# Fitting a nanobody to a bacterial HpcH/HpaI aldolase domain

A proline, set where a loop turns into a helix, marks this site on a bacterial HpcH/HpaI aldolase/citrate lyase domain-containing protein. Small alanines lie along the helix beyond it, among acidic and amide side chains.

Target sequence: MRRNPMRERWAAGEPALGGWLGIASSYSAEIVARCDFDYVCVDIQHGLLDYGDAWHMLQAINLGSATPVVRVPWNEPGIIGRSLDAGARGIVVPMVNTRAEAEAAVQYCRYAPEGSRSYAGTRVVRQEGSDYFANANTDVAVIPMVETAQAVSNLDDILSVPGVDAIYVGPSDLSVTLGLKPGNNDGEPAFDAAVAQILEGCARHNVIAGCHTVSELTQRRIEQGFRMVTVTSDTVALARALDDELRRARGEEPVIRSSSMY

Starting nanobody: QVQLVESGGGVVQAGGSLRLSCAASGSFSSIDVTAWYRQAPGNVRRLVAAISNKDGKANYEDSVRGRFTISRDNAENTVSLQMNSLKPEDTAIYYCNVVYLRRGRYPYGLSWGQGTQVTVSS

Folding the sequences together gives this model.
């Protein structure tokens, strides 16, 4: 099987740029898959889609070269195992606050003896090849989200868990738990301090730092040291493109978009 | 590397006040954020308050908002935490932390103080 391209980029010190999917459509997923994203994430947590949509969308992602990733709705072995069997090569797990929760996420993503993932010759084996089982425990990326003040307080515990490949910062929930408005809070000292601790801790533990963001912030996040970053989502891109087309048709000035989101 | 020295800890009755101070010394190009953390016995170190050196903006943990005030003296390169209306729950070791950002954007490093004990008796 081909090695996980997202992992290969990280090993080379390069960022992985992602598109996120919240629309329940394999056709729109195919459109996104034919862009040159490094990874495409099917968002079961906040996207308007379920597993029945997600596995078809993972098929569509395989029409391109992006690493297929899933954000699961919660830290649970059933949905994690199903997402991996359907073809996800990275799992983003929301709201990981403790060592035990990070350990559970790793355990659900790994075959024995490293974890409790159940094996079957399913879609992922047909897609990736007959050597999938032999390579899965080193190929699949396990990506807990660090998105609360509690997670930042427990950062060393989370980052020291064997098999945590990356963490992914959720700026909105992090901000809310710091007593700030949801969204990007660059310039708020509590937010800046939390981000600095996350980046320093990731460097110290050799864990990839990721952050949910928008295209206006992607370069800043890369410059800060993030190596798994969002460019956009299907819903955001669609809404922006339609607004721009309407403004052009009406003879209006283009909208200047700020980095205040994500 | 910057050395941080906390001072001002001690024992105080509930409802009393203390003022913690954090003095930075050594080699540094810029300190962009200074923060106070606390660690109660058997617990993790948690943020209490943080202040931006650029514009003086301050953020507070909810449980101390309105009771604690973080401030910076740029001339003396010190940061203070004024703690009023102290409660037994405020008992902890208080640590000073500074964050260095290259060009105001990139983590350059961080430093921790050794801590100062605050004990609030009922």
């Amino acid at each position: 099987m081909r090695r996980n391209p997202m992992r290969e980029r990280w090993a080379a010190g390069e960022p992985a740029l992602g598109g996120w999917l919240g629309i329940a459509s394999s056709y729109s997923a195919e459109i996104v898959a034919r862009c040159d994203f490094d990874y495409v994430c099917v968002d079961i947590q906040h996207g308007l889609l379920d597993y029945g949509d997600a596995w078809h969308m993972l098929q569509a992602i395989n029409l391109g070269s992006a690493t297929p990733v899933v954000r699961v709705p919660w830290n649970e072995p059933g949905i994690i195992g199903r997402s991996l069997d359907a073809g996800a090569r990275g799992i983003v797990v929301p709201m990981v606050n403790t060592r035990a929760e990070a350990e559970a996420a790793v355990q659900y993503c790994r075959y024995a003896p490293e974890g409790s993932r159940s094996y079957a010759g399913t879609r992922v084996v047909r897609q990736e090849g007959s050597d999938y089982f032999a390579n899965a425990n080193t190929d699949v990326a396990v990506i807990p989200m660090v998105e609360t003040a509690q997670a930042v307080s427990n950062l060393d515990d989370i980052l020291s868990v064997p098999g945590v490949d990356a963490i992914y910062v959720g700026p909105s929930d992090l901000s809310v738990t710091l007593g700030l408005k949801p969204g990007n809070n660059d310039g708020e000292p509590a937010f800046d301090a939390a981000v600095a601790q996350i980046l320093e801790g990731c460097a110290r533990h050799n864990v990839i730092a990721g952050c949910h963001t928008v295209s206006e912030l992607t370069q800043r996040r890369i410059e800060q040291g993030f190596r798994m970053v969002t460019v956009t989502s299907d819903t955001v891109a669609l809404a922006r493109a339609l607004d721009d087309e309407l403004r052009r048709a009406r003879g209006e000035e283009p909208v200047i978009r700020s980095s205040s989101m994500y | 590397q910057v050395q941080l020295v906390e001072s001002g800890g001690g024992v105080v009755q509930a409802g009393g006040s203390l003022r913690l101070s954090c003095a930075a010394s050594g080699s540094f190009s810029s300190i962009d954020v200074t923060a106070w953390y606390r660690q109660a016995p058997g617990n993790v170190r948690r943020l209490v308050a943080a202040i931006s050196n650029k514009d003086g903006k301050a953020n507070y943990e909810d449980s101390v908002r309105g009771r604690f005030t973080i401030s910076r003296d740029n001339a003396e390169n010190t940061v203070s935490l004024q703690m009023n209306s102290l409660k037994p729950e405020d008992t902890a070791i208080y640590y000073c932390n500074v964050v260095y950002l290259r060009r105001g954007r990139y983590p350059y490093g961080l430093s921790w103080g050794q801590g100062t004990q605050v004990t609030v008796s009922s």

Nothing here is measured in an experiment: the structures and the effects on binding are all computed predictions. Each mutant is made from, and compared with, the best design so far, called the template. Numbering runs sequentially along each chain and follows no antibody scheme.

## 1. V33E

What happens when glutamate replaces V33, a CDR1 residue resting on the target's P189?

The mutant is expected to be a much weaker binder, and it cannot be placed reliably on the target. A charged carboxylate is probably a poor partner for the nonpolar proline ring.

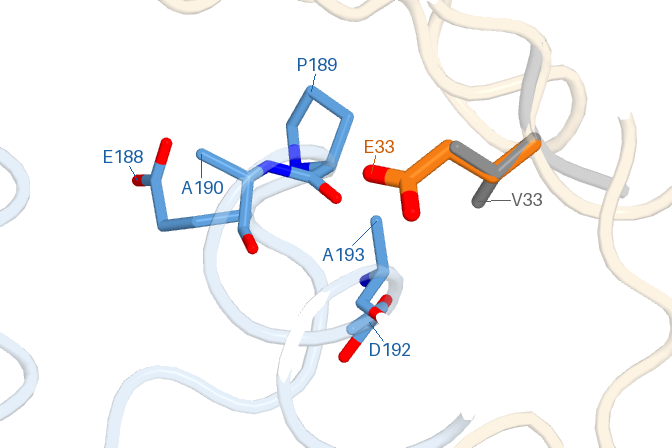
V33E laid onto the template's pose, with the old side chain in gray, the new one in orange and target E188, P189, A190, D192 and A193 in blue. Only one of the repeated predictions is pictured each time, with dashes for its possible hydrogen bonds; the description keeps to bonds found in a majority of the models.

## 2. R105L

R105 in CDR3 lies near another positive charge, the target's R220, so what does leucine do here?

The modelled interface is essentially as good as before, and the template stays. L105 leans on R220 and makes a backbone hydrogen bond to target Q224. The neighboring charges apparently cost little, perhaps because water screens them.

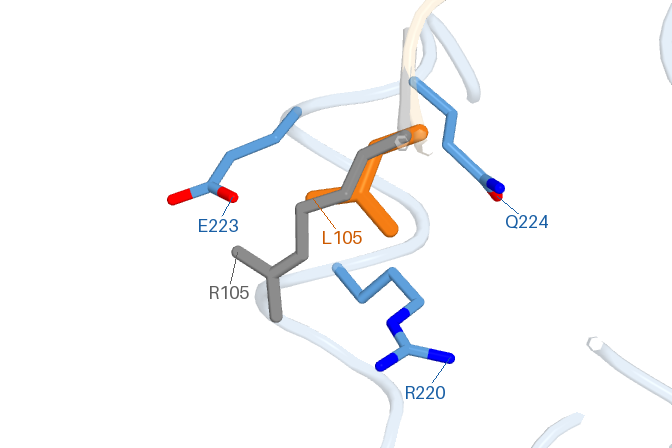
R105L with target R220, E223 and Q224.

## 3. S52F

How does phenylalanine fare in place of S52, which grazes target P189 from CDR2?

It gives a far poorer predicted binder with no dependable binding pose. The serine's light contact probably does not mean there is room for an aromatic ring.

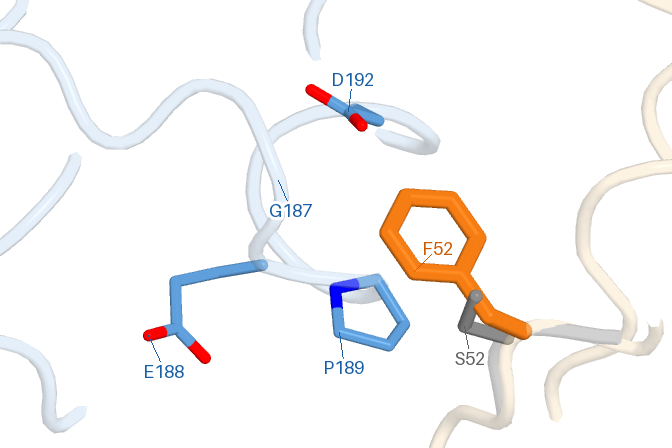
S52F beside target G187, E188, P189 and D192.

## 4. A50Y and S52W

In CDR2, A50 sits against target P189 and S52 brushes it; what if they become tyrosine and tryptophan?

The modelled interface deteriorates sharply, leaving the nanobody's placement uncertain. Crowding around the proline is the likely cause, though neither substitution can be blamed separately.

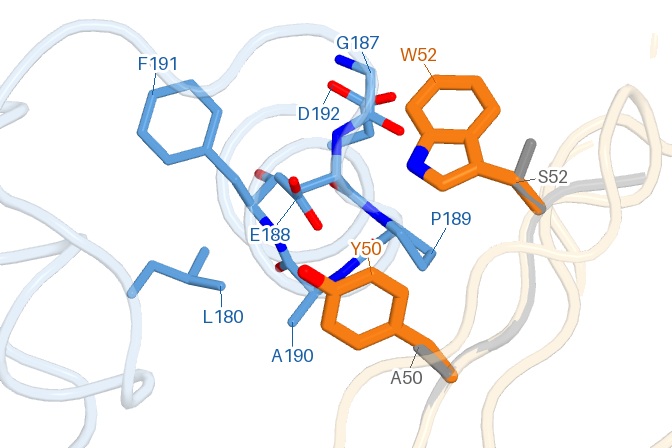
A50Y and S52W laid onto the template's pose, with target L180 and G187 through D192.

## 5. V33L and S52G

What comes of lengthening V33, which presses on target P189, to leucine while trimming S52, at the proline's edge, to glycine?

A much weaker binder is expected, and no convincing complex emerges. Leucine may be too long despite being nonpolar, or glycine may loosen CDR2.

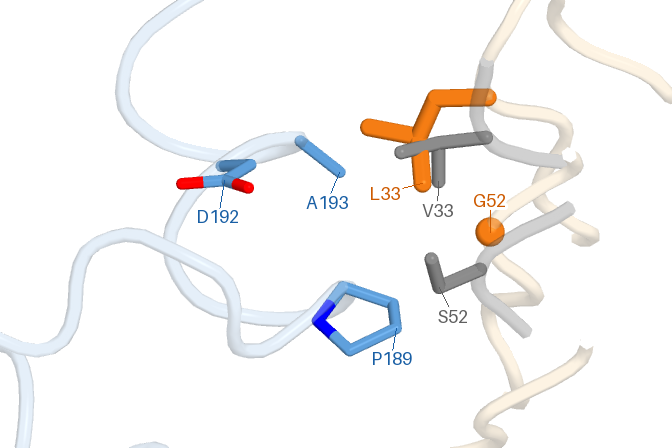
V33L and S52G near target P189, D192 and A193.

## 6. L110A

L110 in CDR3 lies across the target's Q197 and E200; how does alanine compare?

This mutant is a poorer predicted binder, so the starting design remains the template. A110 keeps no lasting contact with the target, presumably because a methyl group cannot reach the carbon stems of those side chains.

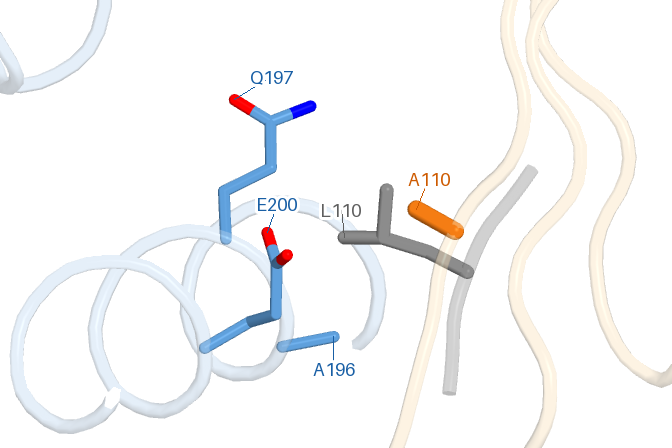
L110A opposite target A196, Q197 and E200.

## 7. T34L and Y106R

T34 in CDR1 makes no persistent target contact, while Y106 in CDR3 touches target E223 and Q224 and hydrogen-bonds to E223. What follows when they become leucine and arginine?

The modelled interface improves, and this mutant becomes the template. L34 also lacks persistent contact and R106 only skims E223, but the binder's L101 now meets target D192. Arginine may suit the acidic surroundings, or leucine may firm up the nanobody's core; the contacts do not settle which substitution matters.

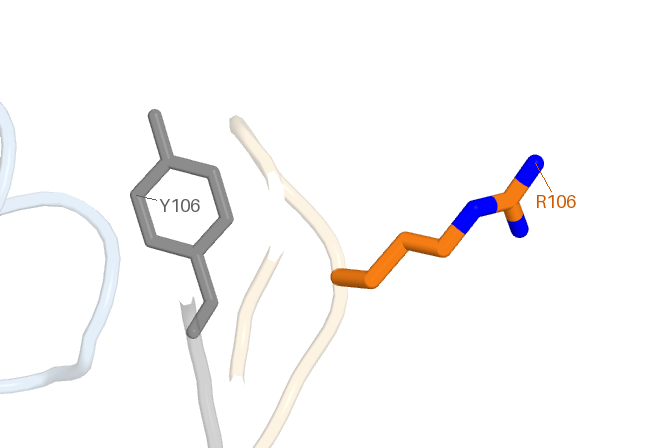
Y106R, with the old binder laid onto the new pose and no target residue close enough to draw.

## 8. A58T and L110V

What about threonine for A58, which brushes target P189 from CDR2, together with valine for L110, now against target A196, Q197 and E200?

The pair makes a better predicted binder, and both substitutions are carried forward. T58 still only brushes P189, and V110 keeps Q197 and E200. Elsewhere, binder V33 reaches target A193, V44 reaches Q150, and R45 regains a backbone hydrogen bond to S153. Binder Y37 and V99 lose their packing against Q197 and A196, respectively.

Valine may let the nanobody settle differently while keeping contacts that alanine loses, although threonine could also contribute.

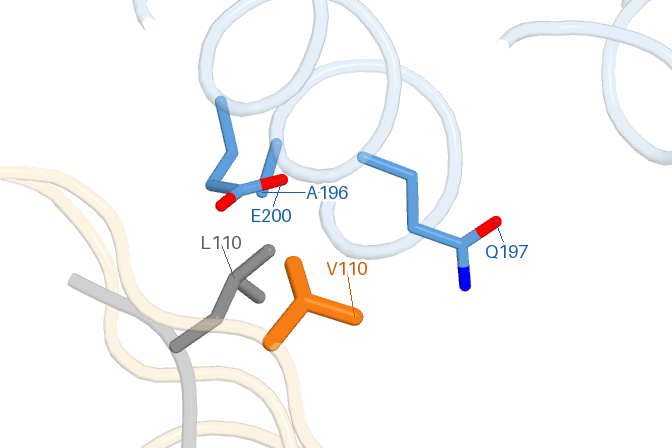
L110V alongside target A196, Q197 and E200.

## 9. R102K and V110K

In CDR3, R102 hydrogen-bonds to the backbone of target Q224, and V110 rests on Q197 and E200. What is the effect of lysine at both?

The result is a far poorer predicted binder whose position on the target is unresolved. Lysine may fail to reproduce arginine's hydrogen bond, or be too long and polar for position 110, even with acidic E200 nearby.

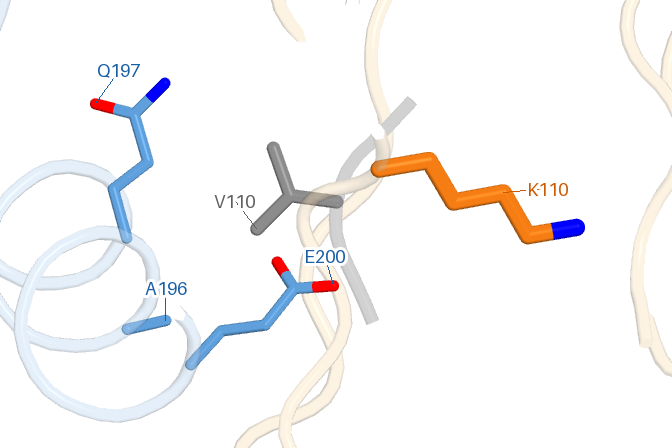
V110K with target A196, Q197 and E200.

## 10. S52N

S52 still just grazes target P189; what does asparagine, another polar residue, change?

The modelled interface deteriorates. N52 makes fuller contact with the proline, so more contact is not automatically a gain. Partly burying an amide without a hydrogen-bond partner may cost more than the packing returns.

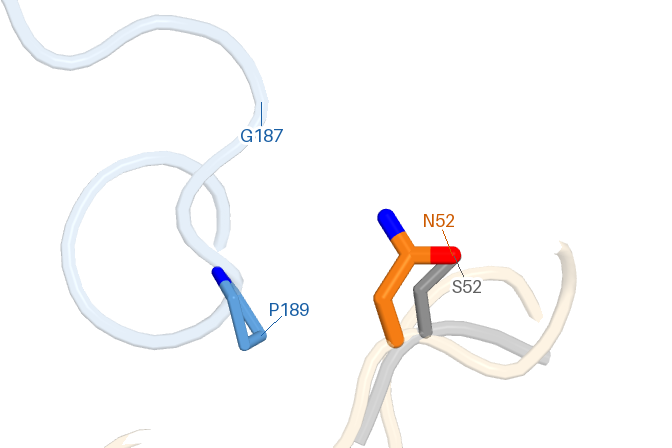
S52N next to target G187 and P189.

## 11. A50N

How does asparagine fare in place of A50, which here nestles against target P189 and A190?

This mutant is expected to be a much weaker binder and finds no reliable pose. As with the earlier mutant carrying tyrosine here, the space seems too tight for a larger side chain, and its nonpolar lining offers an amide little.

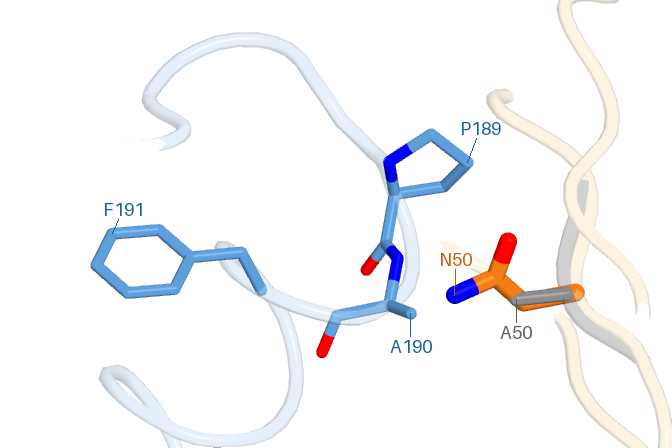
A50N laid onto the template's pose, with target P189, A190 and F191.

## 12. S52E and Y108E

What if glutamate replaces both S52, at the edge of target P189, and CDR3's Y108, which covers target A196, L199, E200 and Q224?

The modelled interface deteriorates severely, and no trustworthy arrangement remains. Both substitutions bring negative charge to an already acidic surface, and one removes a broad ring, so either could be responsible.

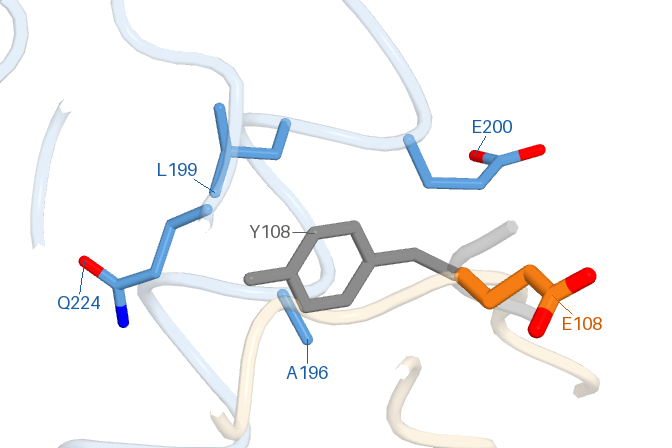
Y108E laid onto the template's pose, with target A196, L199, E200 and Q224.

## 13. P107A

P107 in CDR3 has no sustained target contact in this template; what does alanine do there?

A stronger binder is expected, and P107A joins the template. A107 makes no sustained contact either, but binder V99 regains target A196 while V44 loses Q150. The benefit is probably indirect, with the loop settling differently once proline's backbone constraint is gone.

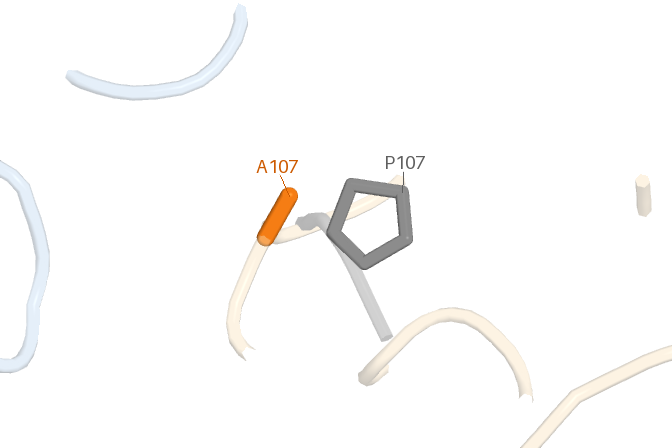
P107A, with no target residue near enough to draw.

## 14. I51L

I51 in CDR2 makes only glancing contact with target P189; how does its isomer leucine compare?

It yields a far poorer predicted binder. L51 touches P189 just as lightly. Binder Y108 adds contact with target E200 and a hydrogen bond to the backbone of Q224, while V99 loses A196. These shifts do not explain so large a drop; the altered branching may disturb packing beneath CDR2.

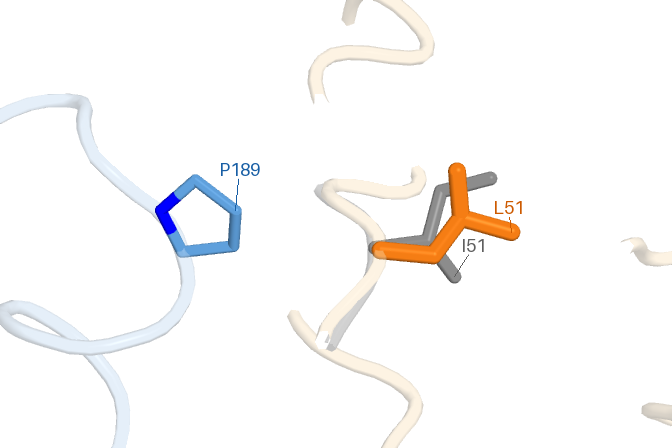
I51L near target P189.

## 15. N59G and Y108H

N59 in CDR2 lies against target P189 and A190 and hydrogen-bonds to E188 and the A190 backbone. Y108 covers target A196, L199 and Q224, hydrogen-bonding to the last. What happens with glycine and histidine in their places?

The mutant is expected to be a much weaker binder. G59 keeps only a faint touch on P189, and H108 holds A196 and L199 but not Q224. Binder V33 loses target A193, although L101 picks up D192, and R102 gains contact with Q224 and a hydrogen bond to the E223 backbone. The lost hydrogen bonds at the substituted positions are a plausible cause, with each position's share unknown.

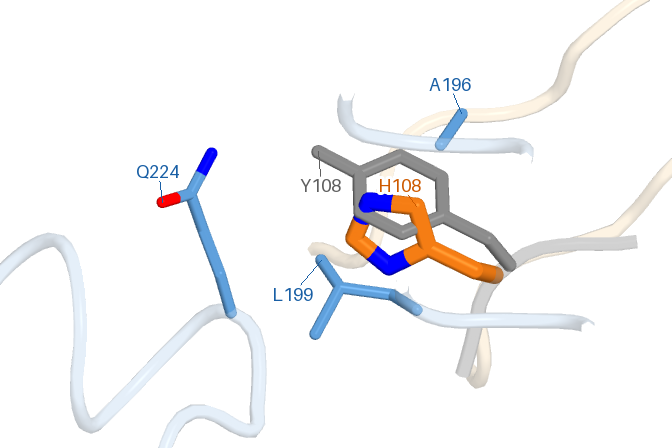
Y108H with target A196, L199 and Q224.

## 16. Y108I

What if Y108 alone, with its contacts to target A196, L199 and Q224, becomes isoleucine?

This is a poorer predicted binder, and the template stays. I108 contacts A196, L199 and E200 but loses Q224, which binder R102 now touches. Tyrosine probably fits because it both covers the nonpolar patch and reaches Q224 with a hydrogen bond.

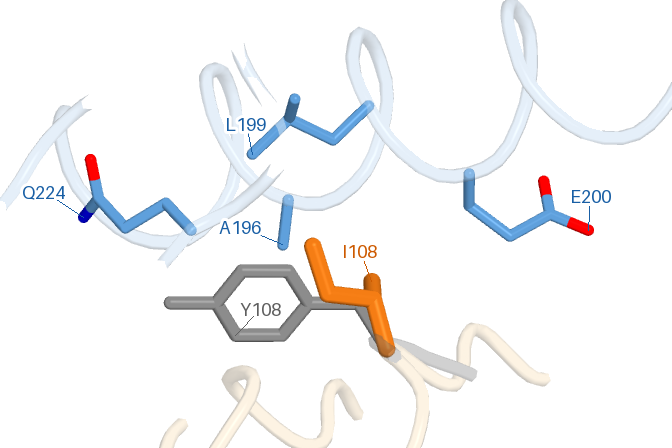
Y108I with target A196, L199, E200 and Q224.

## What does this target want from a binder?

The best design comes from mutant 13 and carries T34L, A58T, Y106R, P107A and L110V. It is a far better predicted binder than the start, and its interface is modelled with confidence.

Final nanobody: QVQLVESGGGVVQAGGSLRLSCAASGSFSSIDVLAWYRQAPGNVRRLVAAISNKDGKTNYEDSVRGRFTISRDNAENTVSLQMNSLKPEDTAIYYCNVVYLRRGRRAYGVSWGQGTQVTVSS

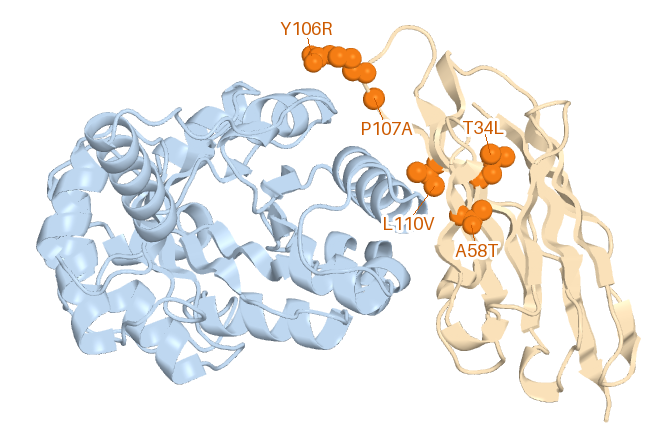
The final complex, with the target in pale blue, the binder in pale orange and side chains that differ from the start as orange spheres.

The predictions favor compact side chains around target P189: nonpolar V33 and A50 and small S52 on the binder, with isoleucine retained at 51. Beside them, binder K57 forms a salt bridge with target E188, and N59 hydrogen-bonds to E188 and the A190 backbone. From the framework, L47 meets target A190, while V44 and R45 engage S153.

Along the target's helices, the favored design hydrogen-bonds to Q197 through Y37 and N97 and covers A193 and A196 with V99. Binder position 108 suits a tyrosine spanning target A196, L199 and Q224, and position 110 suits a branched nonpolar residue large enough to reach Q197 and E200. Alanine is preferred to proline at 107, even without direct contact.

The predictions argue against added bulk or charge around P189, against shrinking binder position 110 to alanine, and against giving up the tyrosine at 108. Replacing N59 with glycine or placing lysine at 102 and 110 also looks unfavorable, though that evidence comes only from paired substitutions.